# Shaping a minibinder against fructosamine kinase

The target was a fructosamine kinase from Actinomycetes. Its site combined aromatic side chains with charged and polar neighbors, and the 94-residue binder met it mainly through helices 1 and 4.

Target sequence: METFAKTGDPAEIWGEALSLAELAEATPSGGAPVVALLSTAADHDRGILREERLRSVRPTAVAAREFGARLARTHAWDPTGHRIFGQAPGGAADPSTAHRSRPIRLGSWDLPVVPANSPARSFGEFYAADRIEPYLRPARDNGALEASGSRALEQLCERLRTGAFDSPQPALVRSPAALLHGDLWSGNVMWTERGGVLIDPVSHGGHAETDLATLTVFRAPFVEDIYAGYNEVSPLASGWQHRIGLHSLHILILHAALFGGSYGAETLAAARPYL

Starting binder: GMLALIYMLKKLIELMAKVPELKEERKEVEAILKYTEENLETLTEEDEQEIMRKTMDTAERAERKLETLPSTIPTRNAATKIGKVKKYLERRIR

Modelled complex:
Amino acid sequence: METFAKTGDPAEIWGEALSLAELAEATPSGGAPVVALLSTAADHDRGILREERLRSVRPTAVAAREFGARLARTHAWDPTGHRIFGQAPGGAADPSTAHRSRPIRLGSWDLPVVPANSPARSFGEFYAADRIEPYLRPARDNGALEASGSRALEQLCERLRTGAFDSPQPALVRSPAALLHGDLWSGNVMWTERGGVLIDPVSHGGHAETDLATLTVFRAPFVEDIYAGYNEVSPLASGWQHRIGLHSLHILILHAALFGGSYGAETLAAARPYL
Amino acid sequence: GMLALIYMLKKLIELMAKVPELKEERKEVEAILKYTEENLETLTEEDEQEIMRKTMDTAERAERKLETLPSTIPTRNAATKIGKVKKYLERRIR
């Protein structure tokens, strides 16, 4: 078996390892395929992650539709029935490892996550506090945002906290939060002979539409077929097309914090309809 | 896919433009992007591999050059994006 290895900060490696393990729990129940994790806890403590090496093929509409259907089942998977927004990966399977994923390290920045037994928050409270606000100062510091843009996003965060943008999960999701991939841009779906396979996750409890918006903003091939397959299995709540911009804000502001450049302007453009 | 790479290269070019010392590498990336976009419908899997290897070579030279430069907002942003591009390519180059 050919393998793929990466090295990095042990906190980042552990976050990914726990995310891969949790996403893989959904696959037997019809969830999306996930790259096989081959490394051990000792490897992860040393900042080493090993996984199967996938062989790319060209995507097809049929594979994309099937991937959408399977992703819907991943989002809905929760053996506890109690997943909350921001919930860290791995807590249900082995509580002793859950604390290693908090916070999840993303290069120089953290992705906030919380234990399964934390107080529940609304979507808007979670999204503002944990998915937008932590990245505003970093995006300012690397030149992606100006003060006025930062203030506009702070105002949007205040509206989020009021519940103004709270919306139902897709139909199959019974828990308050879905099991997200957490970084589901087109480059993190590898198309293989097995269909679309998930790689490089930062899994947590969230709104399923956030994963889908990331595929839309970072244009996955056959994205319309992905949505079609998804909606066949777990229909998205009314108005989801109008919420794509809102759900793209996290990945855009995180990219502004990580890479600078035009990502700040892209974040503000996506935010404009909600200001 | 090649669309994801095209998107990443467009963003990389923007960041490289703010680092004058990377002008040669930026022009290489621009040429790769132009070729990839113009031929997207006809690229074979082997063409895609060659594009990715050429991009990796350019990214590595840019990275080494950045290591010799003062750490500034533009040089750090470019280096971070180069790292992301390299990680994407490493998984996909045979």

The target's Trp185, Phe218 and Phe259 formed an aromatic patch, with Asn142, Arg219, Ser262 and Glu266 among the site's polar residues. All structures and outcomes here were predicted by computation, and none was measured in a laboratory. Each mutant was made from the running best, initially the starting binder, and compared with it.

## Helix 1 and its polar neighbors

The first mutant, Y7D, replaced a tyrosine that rested against the target's Phe218. Predicted affinity increased, and this became the running best. Asp7 formed a salt bridge with the target's Arg219, suggesting that a complementary charge was worth more here than ring packing.

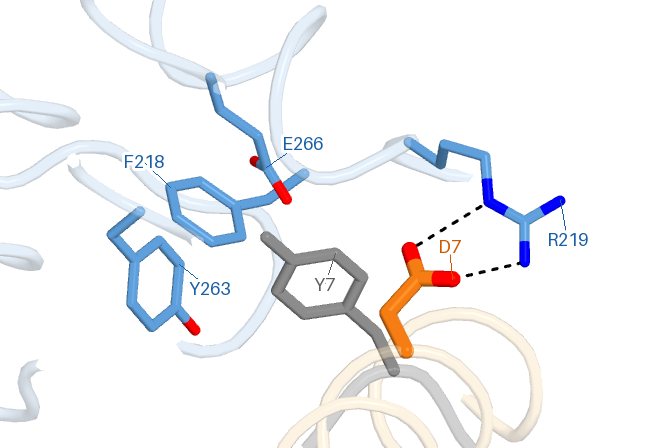
Y7D is shown with the old side chain in gray, the new one in orange, and target Phe218, Arg219, Tyr263 and Glu266 in blue. These views use one predicted model apiece and draw its polar contacts as dashes; the text goes by what most predictions agree on, which may be fewer bonds.

E14D shortened a glutamate that hydrogen-bonded to the backbone and side chain of the target's Ser262. The modelled interface deteriorated, so Glu14 stayed. Asp14 kept no stable contact, probably because it fell one methylene short. Elsewhere, binder Tyr88 lost its packing against target Trp185.

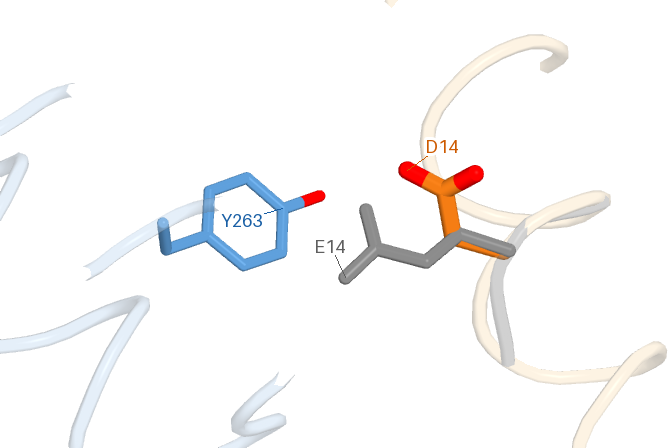
E14D is shown near target Tyr263, with the old binder overlaid on the new pose.

D7G+E14R changed the binder's partners for both Arg219 and Ser262 on the target. This mutant was predicted to bind far worse and was dropped. Gly7 had no lasting contact, and Arg14 only grazed target Gly261 and Ser262. The binder shifted, losing contacts with target Glu266, Arg58 and Asn142. Removing two polar anchors likely contributed, and glycine may also have loosened the helix.

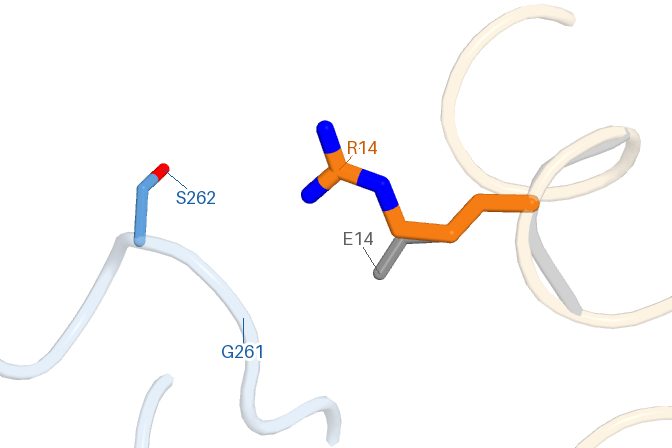
E14R is shown beside target Gly261 and Ser262, with the old binder overlaid on the new pose.

## Helix 4 and the aromatic patch

In T80A+K84F, both original residues lay against the target's Phe259, and the lysine also reached its Trp185. The pair was computed to be favorable and joined the running best. Ala80 and Phe84 kept the same partners. A phenyl ring plausibly suited this aromatic surface better than a charged lysine, and alanine favors helices, but neither edit was tried alone.

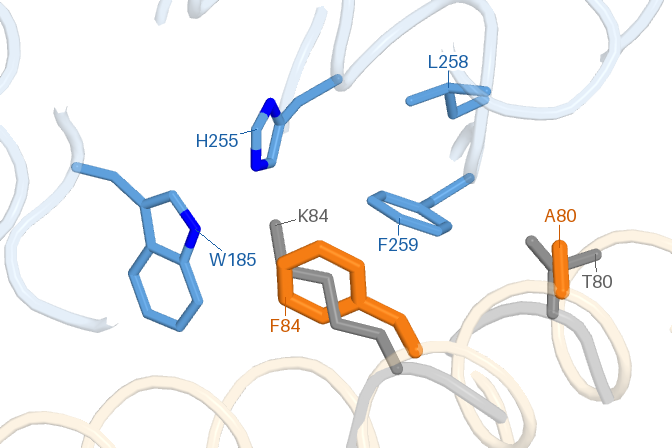
T80A+K84F is shown among target Trp185, His255, Leu258 and Phe259.

I73K+N77V replaced an isoleucine that leaned on target Asn142 and an asparagine that hydrogen-bonded to the same residue's backbone while touching target Phe259. Predicted affinity decreased, and the pair was set aside. Lys73 still met Asn142 and bonded to the backbone of target Asp141, while Val77 kept only the Phe259 contact. Either the new charge or the lost hydrogen bond could have been costly.

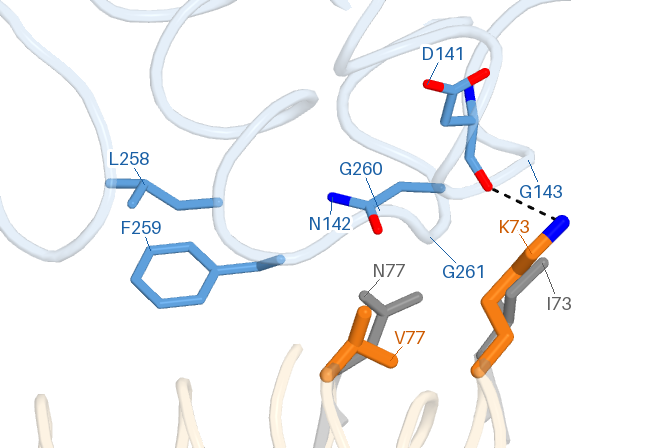
I73K+N77V is shown with target residues including Asp141, Asn142 and Phe259.

Y88D+R92K altered a tyrosine lying against target Trp185 and Gly187, and an arginine that bonded to the Gly187 backbone and touched target Met190. The result was a far poorer predicted binder and was discarded. It could not be placed reliably on the target, so its contacts were unknown. Putting a carboxylate beside tryptophan may have been damaging, as may losing arginine's hydrogen-bonding group.

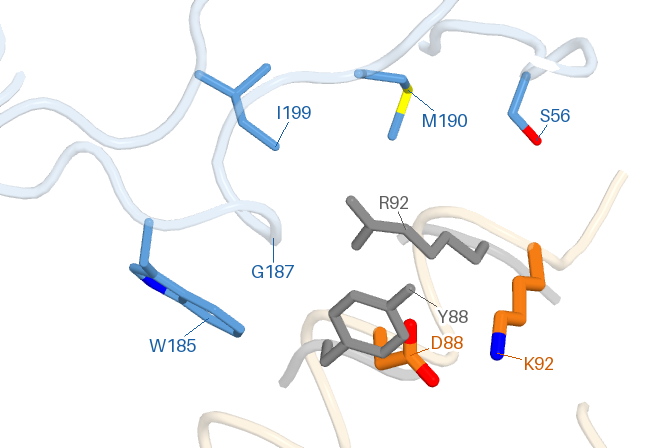
Y88D+R92K is shown with target Ser56, Trp185, Gly187, Met190 and Ile199.

K87F+R94V exchanged a lysine with no stable partner and an arginine that sat against the like-charged Arg55 of the target. Predicted affinity was essentially unchanged, and the running best stood. Phe87 met target Lys6, while Val94 only brushed Arg55. The added contact and the removal of a possible repulsion apparently brought no net benefit.

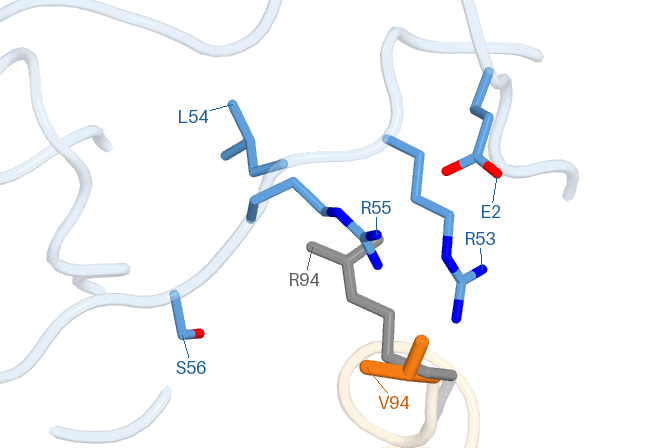
R94V is shown near target Arg53, Leu54, Arg55 and Ser56.

I73Q+F84I changed the isoleucine beside target Asn142 and the ring touching target Trp185 and Phe259. The modelled interface deteriorated, and neither edit was kept. Gln73 added a hydrogen bond to Asn142, binder Asn77 rearranged its hydrogen bonds, and binder Leu15 reached Phe259. However, Ile84 touched only Phe259, and binder Tyr88 also lost Trp185. Reduced coverage of that tryptophan may have outweighed the gains, though the glutamine could have shared the blame.

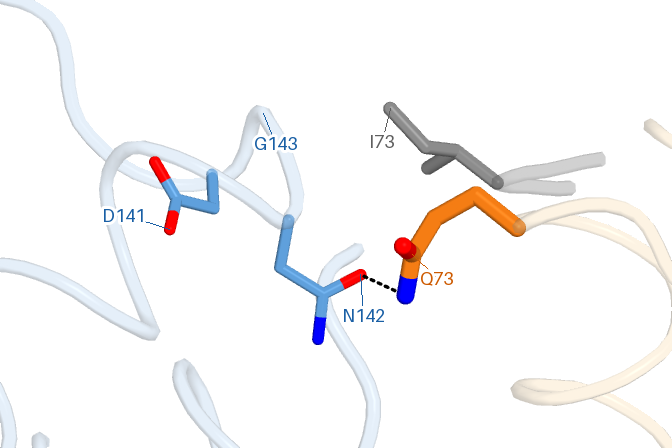
I73Q is shown beside target Asp141, Asn142 and Gly143.

I73K alone again replaced the isoleucine resting on target Asn142. It was computed to be unfavorable, so Ile73 remained. Lys73 made only glancing contact with target Asp141, Asn142 and Gly143, suggesting that a compact nonpolar side chain sat better here. The lysine could therefore account for at least part of the I73K+N77V result.

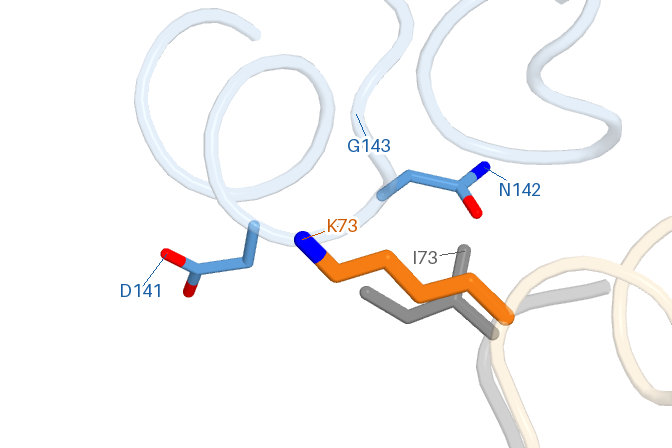
I73K is shown beside target Asp141, Asn142 and Gly143.

P74E replaced a proline that had no persistent contact with the target. The mutant was predicted to bind about equally well and was not carried forward. Glu74 found no partner either, consistent with a position outside the interface.

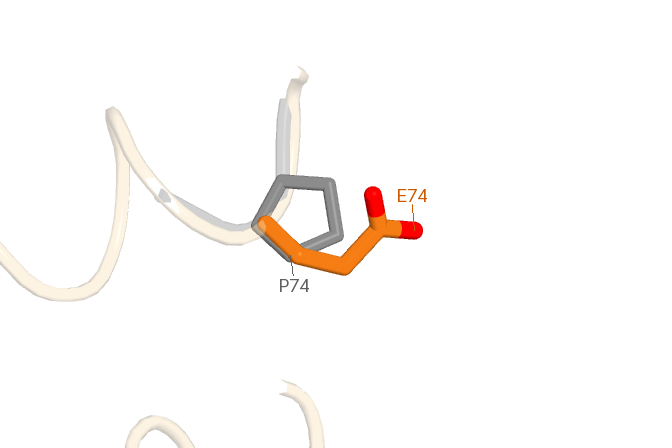
P74E is shown with no target residue near enough to draw.

K81F+R94A replaced a lysine that touched target Phe259 and hydrogen-bonded to target Tyr263, along with the arginine beside target Arg55. The modelled interface improved, giving a new running best. Phe81 contacted both Phe218 and Phe259 on the target, while Ala94 had no stable partner. Helix 1 also gained contacts: its Leu3 met target Arg219, its Ala4 made a backbone-to-backbone hydrogen bond with that arginine, and its Asp7 touched Phe218. Fuller aromatic packing was a likely reason, although the two edits were not separated.

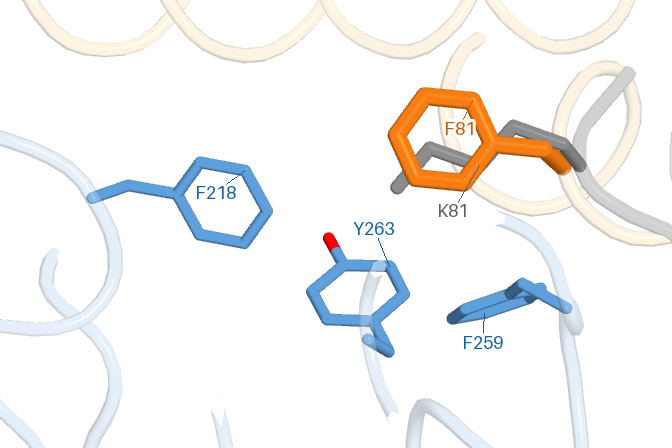
K81F is shown among target Phe218, Phe259 and Tyr263.

## The binder's tail and the rim of the site

I93D changed a tail residue whose backbone hydrogen-bonded to the target's Arg53. Predicted affinity hardly moved, and Ile93 was retained. Asp93 only skimmed Arg53, and binder Arg92 lost its packing against target Gly187, so these contacts seemed to matter little.

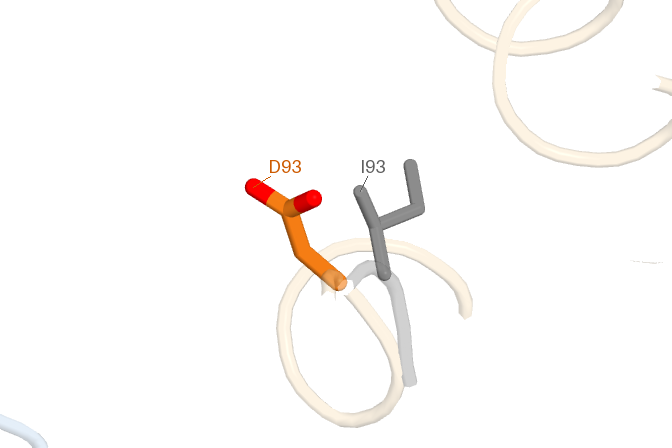
I93D is shown with no target residue within drawing range.

Back on helix 1, K18Y replaced a lysine that just reached the target's Gly261. The edit was computed to be roughly neutral and was left out. Tyr18 made no consistent contact, presumably lying too far out to use its ring.

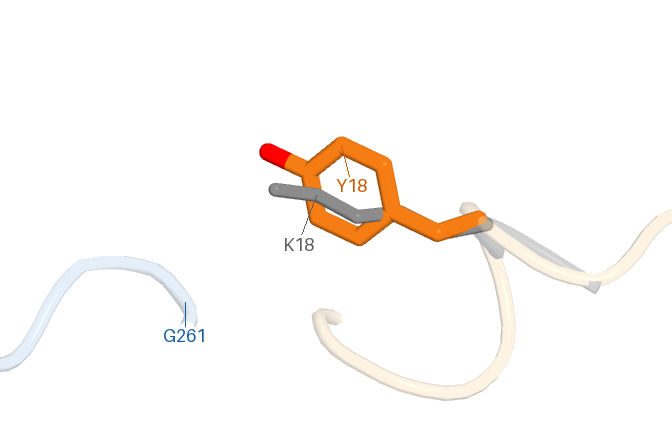
K18Y is shown near target Gly261.

K10A+R92H removed a lysine near the like-charged Arg219 of the target, and the arginine that engaged target Gly187 and Met190. The mutant was a comparable predicted binder, leaving the running best in place. Ala10 had no steady partner, and His92 kept only Met190. Relief of repulsion may have offset the lost hydrogen bond, or both effects may have been small.

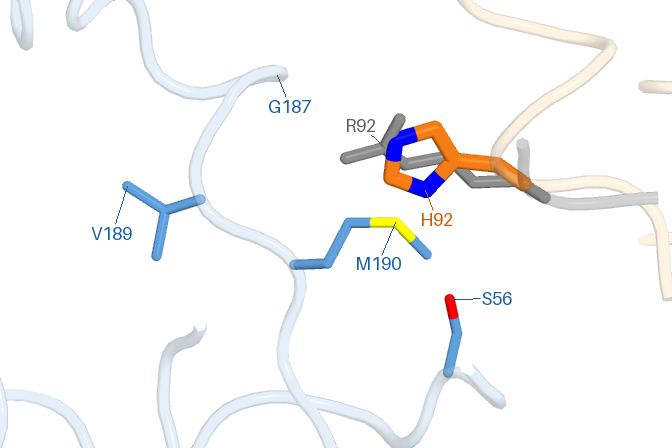
R92H is shown with target Ser56, Gly187, Val189 and Met190.

## The whole interface

The best design overall carried Y7D+T80A+K81F+K84F+R94A. It was predicted to bind far better than the starting binder, with a confidently modelled interface.

Final binder: GMLALIDMLKKLIELMAKVPELKEERKEVEAILKYTEENLETLTEEDEQEIMRKTMDTAERAERKLETLPSTIPTRNAAAFIGFVKKYLERRIA

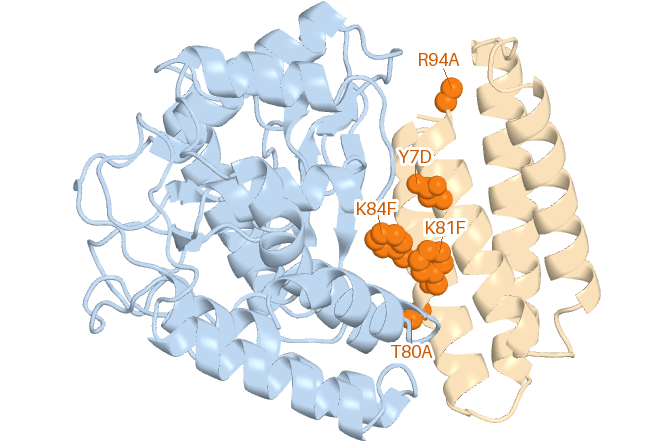
The final complex is shown with the target in pale blue, the binder in pale orange, and side chains that differ from the start as orange spheres.

The predictions favored covering the target's Trp185, Phe218 and Phe259 with aromatic rings at binder positions 81, 84 and 88, alongside a small Ala80. On helix 1, they favored Asp7 opposite target Arg219 and a glutamate at position 14, long enough to reach target Ser262. Nonpolar Ile73 was preferred beside target Asn142. Binder Lys11, Glu48 and Arg91 formed salt bridges in the model, but were never varied.

Shortening binder Glu14 or placing lysine at position 73 lowered predicted affinity. The largest predicted losses came from paired edits that removed both Asp7 and Glu14, or both Tyr88 and Arg92. Mutants at binder positions 10, 18, 74, 87 and 93 made little difference, so the predictions favored packing the aromatic patch while preserving its polar anchors over reworking the rim.